Biochemist: The target is the hydrogenase maturation factor HypA from Legionella pneumophila: MHELWLCKRIVEIIKQQATGNKCRKVKKIVLEIGQLVAVDKHALNFSFKVITQGTIAQNAELSIVEIPGEAICNSCQQIVPMKQYYDECLVCGNHSLTLTKGEELKVKSMVVE

The starting design is a 63-residue minibinder: QLTFSLSVTKKRVTLKITRSNADGDEETTTTYVIPLDEEDAGYDPFEILMIAMRAILEALQNQ

Here is the predicted structure of the unmutated complex.
Amino acid sequence: MHELWLCKRIVEIIKQQATGNKCRKVKKIVLEIGQLVAVDKHALNFSFKVITQGTIAQNAELSIVEIPGEAICNSCQQIVPMKQYYDECLVCGNHSLTLTKGEELKVKSMVVE
Amino acid sequence: QLTFSLSVTKKRVTLKITRSNADGDEETTTTYVIPLDEEDAGYDPFEILMIAMRAILEALQNQ
């Protein structure tokens, strides 16, 4: 099976950055998930348990922080909430919004002891 | 101490690694931007996040 380029690059980076460090445990992982990202929270918790099993993070606490959707209205330049794609600007009613927050798929922090 | 931060978009993965000494008064952060090629981009961003996180954990465990 073809190995993803991403995984090969990650292995190289970890070898460069973690050589000589004893990595024993991860206690907590903080995820930031944008409000507009359509991810089932239960599926997220299950997937997290699967990928951490047998690793230094097996018993890590998962904390999930939702990032509210936010956009700049291209018409009036106001910063407005955006909870769904195609929401309108609550200030001027225009539908042309540039999303600035709410699409995050991020591990905010994972501390390795 | 090592601290990892990882973010995923449709086009790239950004990995930040922060090293701190025992006193906590020296921190160095190195940022890696990994562009997604066509094969990688065939996965949705959530799958990429899970794949990347697993790869990090496995690589750390093998150190």
């Amino acid at each position: 099976m073809h190995e993803l380029w991403l995984c090969k690059r990650i292995v190289e980076i970890i070898k460069q950055q973690a050589t000589g460090n004893k990595c024993r445990k991860v206690k907590k992982i903080v995820l930031e998930i944008g409000q507009l990202v359509a991810v089932d929270k239960h599926a997220l918790n299950f997937s997290f348990k699967v990928i951490t099993q047998g690793t230094i993070a097996q018993n890590a606490e998962l904390s999930i922080v939702e990032i509210p959707g936010e956009a700049i209205c291209n018409s009036c330049q106001q910063i407005v909430p955006m909870k769904q794609y195609y929401d309108e600007c609550l200030v001027c009613g225009n539908h042309s919004l540039t999303l600035t927050k709410g699409e995050e798929l991020k591990v905010k922090s994972m501390v390795v002891e | 101490q090592l601290t990892f931060s990882l973010s995923v978009t449709k086009k790239r993965v950004t990995l930040k690694i922060t090293r701190s000494n025992a006193d906590g008064d020296e921190e160095t952060t190195t940022t890696y931007v990994i562009p997604l090629d066509e094969e990688d981009a065939g996965y949705d961003p959530f799958e990429i996040l899970m794949i990347a996180m697993r790869a990090i954990l496995e690589a750390l465990q093998n150190q």

Where do they meet?

Structural biologist: Every structure and binding effect we discuss is computed, not measured. The binder's first strand pairs with the target strand running from Leu105 to Val112. Its second helix lies against a largely hydrophobic target surface that includes Ile10, Ile14, Phe48 and Ile51. Its other strands cover target Leu6, Ile13 and Gln17, and its first helix sits by the target's N-terminus. Each candidate is compared with the best design so far, the reference.

Biochemist: What affinity change is expected from changing binder Tyr32 to Ser, Pro45 to Val, Arg54 to Tyr and Gln63 to Ile?

Structural biologist: A decrease, so the start remains the reference. Binder Ile63 gains contact with target Ile14 and Lys15, but Ser32 loses the hydrogen bond to target Gln17, Val45 only grazes target Leu105, and Tyr54 gives up arginine's hydrogen bonds to the target backbone at Ile51 and Gln53. Those losses plausibly outweigh the gain.

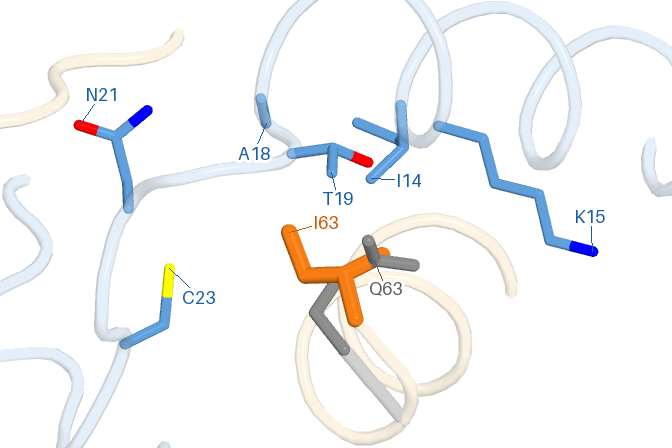
Binder Gln63 to Ile, with the old side chain gray, the new one orange, and target residues including Ile14, Lys15 and Ala18 blue. Each close-up shows one of several predicted models, with close polar atoms joined by dashes; a bond that most other predictions lack is treated as absent in the text.

Biochemist: How would you classify the effect of Arg19 to Val with Tyr32 to Phe?

Structural biologist: Predicted binding is essentially unchanged, and neither is kept. Both binder strand positions stop hydrogen bonding to target Gln17, while the Phe32 ring still rests on target Ile13 and Gln17. Those bonds seem to add little, perhaps because water can replace them.

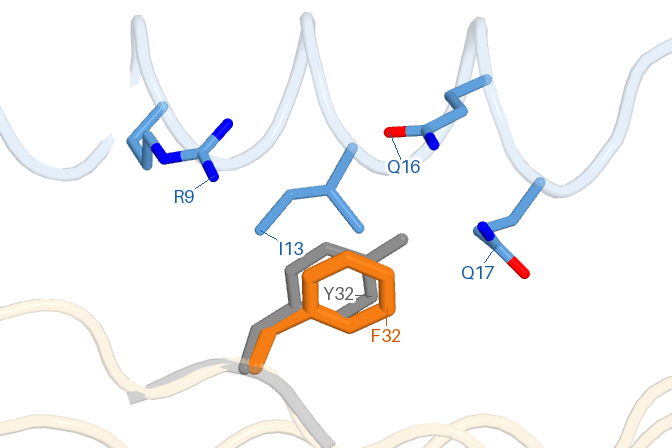
Binder Tyr32 to Phe beside target Arg9, Ile13, Gln16 and Gln17.

Biochemist: Does combining Leu2 to Tyr, Asp37 to Val, Met50 to Asp and Met53 to Leu raise binding?

Structural biologist: It doesn't; it lowers predicted binding, and the reference stands. Binder Tyr2 adds hydrogen bonds to target Gln17 and Asn21, and Val37 settles against target Trp5. In the binder's second helix, however, Asp50 loses target Ser47, and Leu53 loses target Ile29, Ile51 and Val107 while reaching Met110. A carboxylate against hydrophobic target Ile51 is a likely cost, though it isn't tested alone.

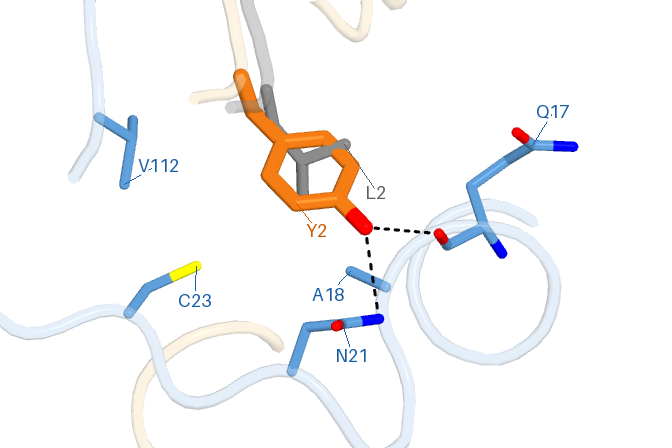
Binder Leu2 to Tyr near target Gln17, Ala18, Asn21 and Val112.

Biochemist: If we introduce Thr3 to Ile, Phe4 to Met, Ile48 to Met and Met53 to Trp, should the binder improve?

Structural biologist: No, expect no meaningful change; none carries forward. Binder Trp53 trades target Ile51 for Ser109, and Met48 draws back from target Leu6. The strand pairing shifts too: binder Met4 bonds to target Ser109 instead of Met110, and Ile3 meets target Lys108. The rearrangements appear to balance out.

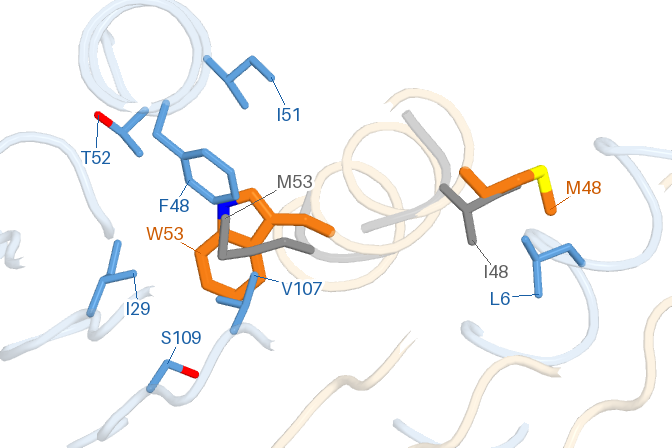
Binder Met53 to Trp and Ile48 to Met, with target Leu6, Ile29, Phe48 and Val107.

Biochemist: What happens to predicted affinity with Phe4 to Thr and Glu39 to Gln?

Structural biologist: It falls, so both are dropped. Binder Thr4 keeps the backbone bond to target Met110 but loses the ring's packing against target Ile14, Met110 and Val112. Binder Gln39 holds target His2 but leaves Leu4. A small polar side chain may suit the hydrophobic patch poorly, although either change could be responsible.

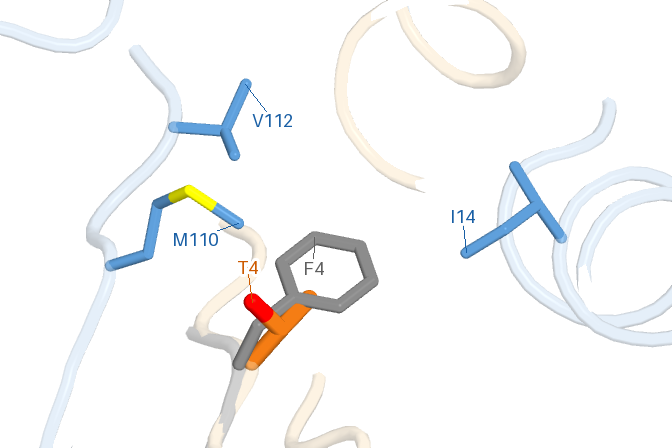
Binder Phe4 to Thr among target Ile14, Met110 and Val112.

Biochemist: Is Tyr32 to Phe alone a gain-of-affinity change?

Structural biologist: No, modelled affinity is about the same, and the reference keeps tyrosine. Removing the hydroxyl removes the hydrogen bond to target Gln17, while the ring still covers target Ile13 and Gln17. This isolates the hydroxyl and suggests it is dispensable.

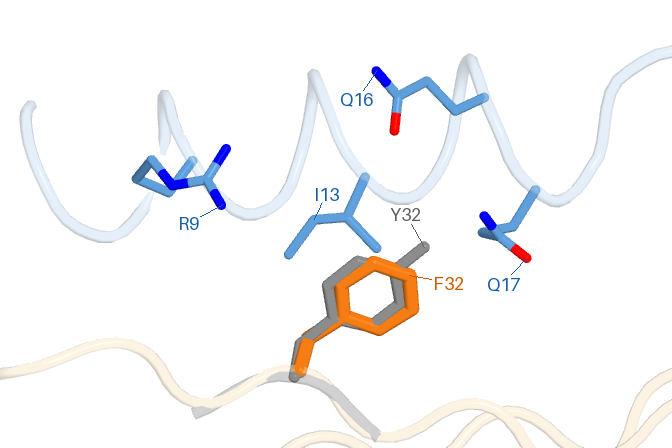
Binder Tyr32 to Phe, with target Ile13 and Gln17 among its neighbours.

Biochemist: What is the expected affinity change for Ser7 to Asp?

Structural biologist: An increase, and this candidate becomes the reference. On the binder's first strand, both serine and aspartate lie against target Lys106. A negative charge beside that lysine could help, but no new salt bridge is evident, so the contacts don't settle the cause. Elsewhere, binder Ile56 picks up target Met110.

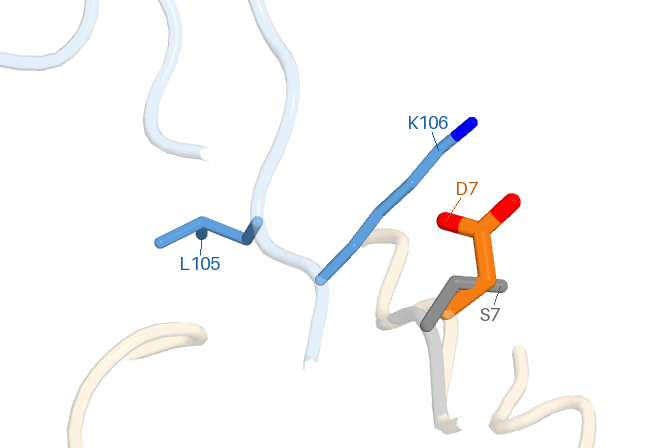
Binder Ser7 to Asp next to target Leu105 and Lys106.

Biochemist: Is binding increased, decreased or unchanged by Tyr43 to Glu?

Structural biologist: Decreased, in the prediction, so tyrosine stays. This binder loop residue normally leans on target Leu4. Glutamate gives up that contact and sits close to target Glu3, so lost hydrophobic packing and charge repulsion probably both contribute.

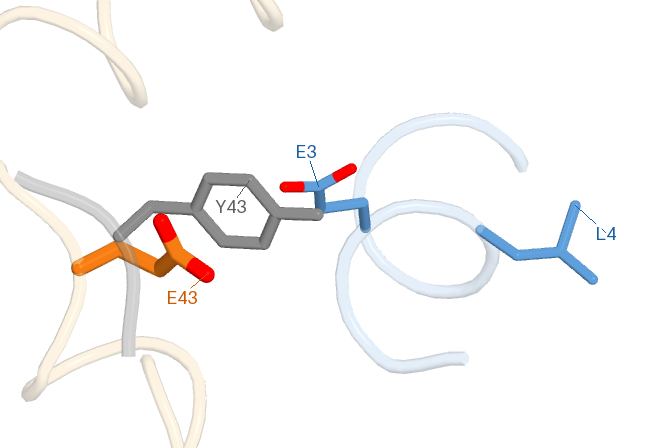
Binder Tyr43 to Glu beside target Glu3 and Leu4.

Biochemist: Does Arg19 to Asn with Ala22 to Gly raise binding?

Structural biologist: It doesn't; computed binding is flat, and the reference holds. Binder Asn19 loses arginine's hydrogen bond to the backbone of target Gln17, and loop position 22 has no lasting contact either way. Again the arginine looks replaceable.

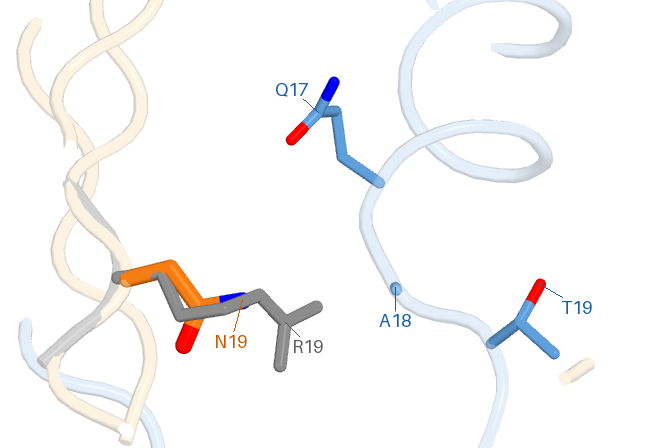
Binder Arg19 to Asn near target Gln17, Ala18 and Thr19.

Biochemist: Should we expect improvement from Thr30 to Leu, Tyr43 to Met, Leu57 to Val and Ala59 to Arg?

Structural biologist: No, expect a decline; all are discarded. Binder Leu30 gains packing on target Gln17, but Met43 moves from target Leu4 to His2 and Glu3, and the shorter Val57 no longer reaches target Thr55. Binder Arg59 brings positive charge against target Val11, Ile14 and Lys15. Several of these could hurt, and their shares can't be separated.

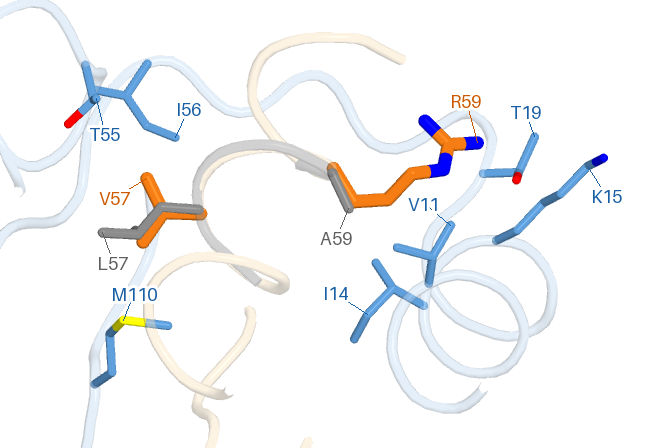
Binder Leu57 to Val and Ala59 to Arg, with target Val11, Ile14, Lys15, Thr55 and Met110.

Biochemist: How does predicted affinity respond to Tyr32 to Trp, Leu36 to Ile, Asp40 to Phe and Gln63 to Tyr?

Structural biologist: It falls, leaving the reference in place. Binder Trp32 keeps its packing but not the bond to target Gln17, Ile36 loses a faint touch on target Leu6, and Tyr63 reaches target Lys15 and Arg24. Binder Phe40 presses on target His2, Glu3 and Leu6, while binder Glu39 and Tyr43 both lose target Leu4. The new ring at 40 may disturb the fit around the target's N-terminus.

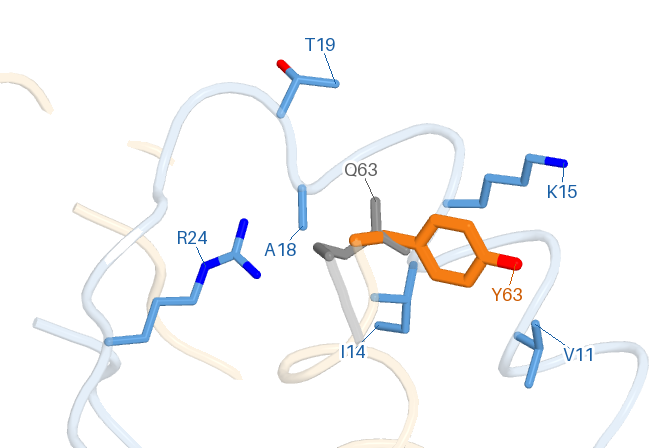
Binder Gln63 to Tyr near target Ile14, Lys15, Ala18 and Arg24.

Biochemist: Is Tyr43 to Lys with Ile51 to Glu a gain for affinity?

Structural biologist: No, it reduces predicted affinity and isn't kept. Both binder positions still touch target Leu4, but now surround that hydrophobic side chain with charged groups, which are costly to take out of water. A contact can apparently persist while its chemistry worsens.

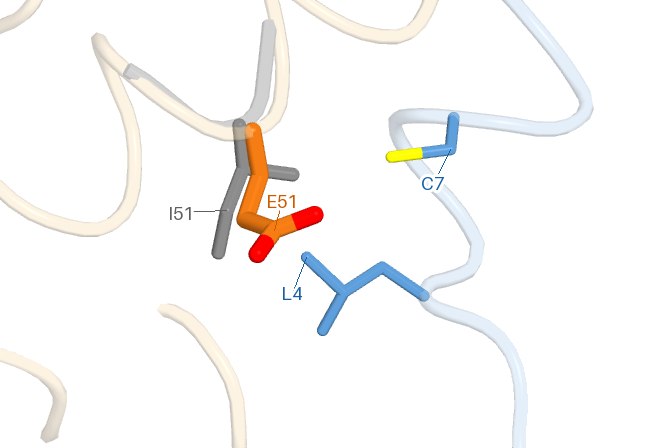
Binder Ile51 to Glu beside target Leu4 and Cys7.

Biochemist: What affinity change is expected from binder Leu6 to Met and Met50 to Ile?

Structural biologist: A slight increase, making this the new reference. Binder Met6 preserves the backbone bond and packing with target Val107. Binder Ile50 keeps target Ser47 and Ile51 and adds Phe48, so a compact, branched hydrophobe may fit that helix face well. The small gain belongs to the pair.

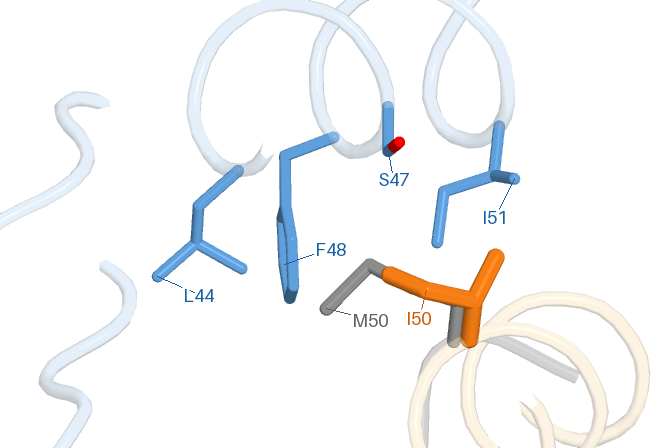
Binder Met50 to Ile facing target Leu44, Ser47, Phe48 and Ile51.

Biochemist: How would you classify Asp7 to Gln with Arg19 to Asn?

Structural biologist: Modelled binding is about unchanged, and neither is adopted. Binder Gln7 only brushes target Lys106, and Asn19 hydrogen bonds to target Asn21 in place of the Gln17 backbone. Either the new bond compensates, or the negative charge at binder position 7 matters less than simple attraction would suggest.

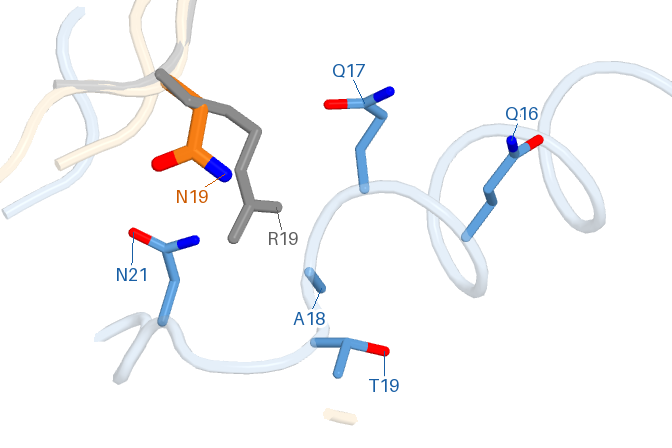
Binder Arg19 to Asn with target Gln17, Ala18 and Asn21.

Biochemist: Do Leu36 to Met, Asp40 to Phe, Ile50 to Trp and Gln63 to Glu raise binding?

Structural biologist: They don't; predicted binding drops, and the reference stays. Binder Trp50 adds target Leu44 and Glu63 meets target Lys15. But binder Met36 leaves target Leu6, and Phe40 swaps a hydrogen bond to that residue's backbone for packing on target His2, Glu3 and Trp5. As in the earlier Phe40 candidate, binder Glu39 and Tyr43 lose target Leu4, which casts suspicion on the ring without isolating it.

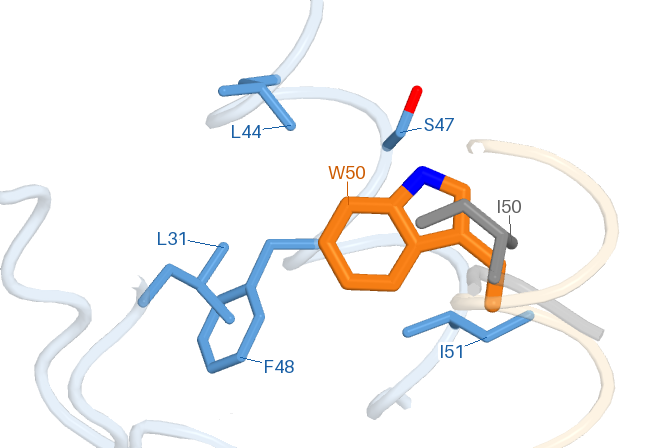
Binder Ile50 to Trp near target Leu44, Ser47, Phe48 and Ile51.

Biochemist: If we introduce Phe4 to Val, Tyr32 to Phe, Asp40 to Glu and Pro45 to Arg, should the binder improve?

Structural biologist: Yes, improvement is expected, and all four enter the reference. The longer binder Glu40 hydrogen bonds to the backbone of target Trp5 as well as Leu6, and lies against target Leu4 and Leu6. Binder Arg45 keeps target Leu105 and adds a bond to the backbone of target Glu103. Binder Val4 retains target Met110 while losing Ile14 and Val112, and Phe32, neutral alone earlier, sheds the bond to target Gln17. The new backbone bonds are a plausible source of the gain, but no single change can be credited.

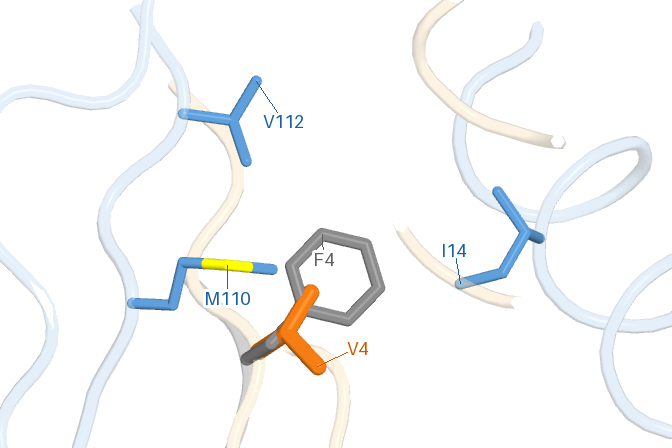
Binder Phe4 to Val among target Ile14, Met110 and Val112.

Biochemist: What happens to predicted affinity with binder Val4 to Phe and Met6 to Leu?

Structural biologist: It probably falls, so the reference is retained. Binder Phe4 regains target Ile14 and Val112, and leucine holds target Val107 as methionine does. However, binder Leu2 loses packing on target Val112, and binder Val8 loses its backbone bond to target Leu105. The local contacts don't explain a decline, though looser strand pairing might.

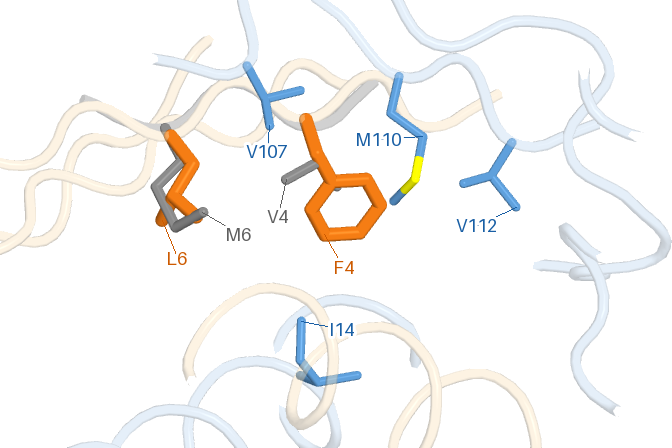
Binder Val4 to Phe and Met6 to Leu, with target Ile14, Val107, Met110 and Val112.

Biochemist: Do Leu2 to Met, Ser5 to Glu, Val13 to Ile and Ile56 to Met give the binder more affinity?

Structural biologist: No, they reduce computed affinity and are left out. Binder Met2 trades target Ala18 for Gln17, and Met56 trades target Ile10 for Met110, while positions 5 and 13 keep their contacts. Farther off, binder Glu39 loses its bond to target His2 and Glu40 leaves target Leu4. No single cause stands out.

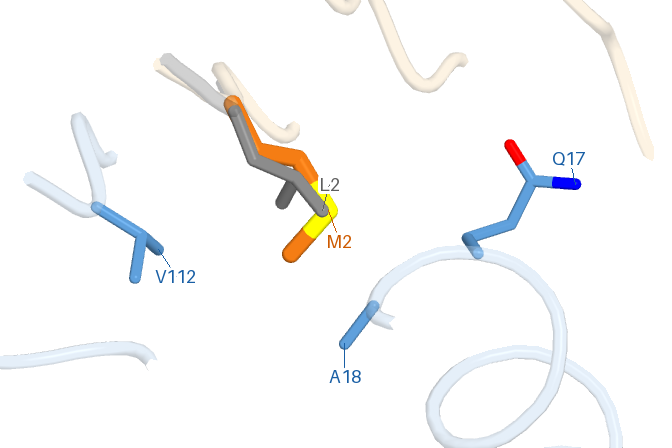
Binder Leu2 to Met near target Gln17, Ala18 and Val112.

Biochemist: Which design is best overall?

Structural biologist: The one carrying Phe4 to Val, Leu6 to Met, Ser7 to Asp, Tyr32 to Phe, Asp40 to Glu, Pro45 to Arg and Met50 to Ile. It is predicted to be far better than the start, with a confidently modelled interface: QLTVSMDVTKKRVTLKITRSNADGDEETTTTFVIPLDEEEAGYDRFEILIIAMRAILEALQNQ

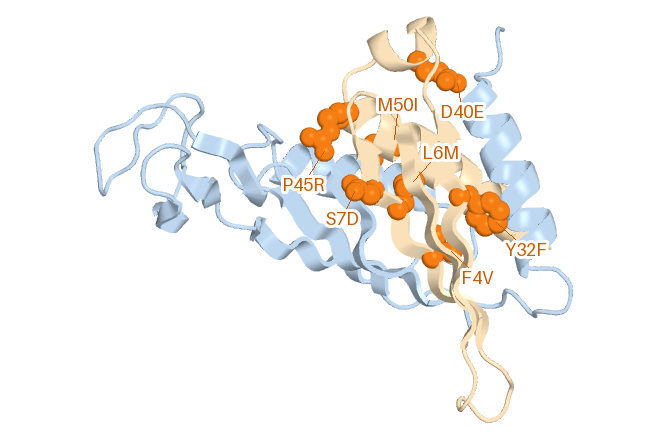
The final complex, with the target pale blue, the binder pale orange and side chains that differ from the start as orange spheres.

Biochemist: So what does this target want from a binder?

Structural biologist: The predictions favor a strand paired through binder positions 2, 4, 6 and 8 with target Val112, Met110, Val107 and Leu105. They favor hydrophobic side chains at binder 4 and 6, with valine sufficient at 4, and aspartate over serine at 7, the only gain traced to a single change.

On the binder's second helix, they favor a hydrophobic face, including Ile50, Ile51, Met53, Ile56 and Leu57. Around it, they favor binder Tyr43 against target Leu4, and long polar side chains such as Glu40 and Arg45 that reach the target backbone. Binder position 32 takes tyrosine or phenylalanine, and hydrogen bonds to target Gln17 appear optional.

They disfavor glutamate at binder 43, near target Glu3. With less certainty, because the changes come in groups, they also disfavor methionine or lysine there, acidic residues at binder 50 or 51, threonine at 4 and phenylalanine at 40.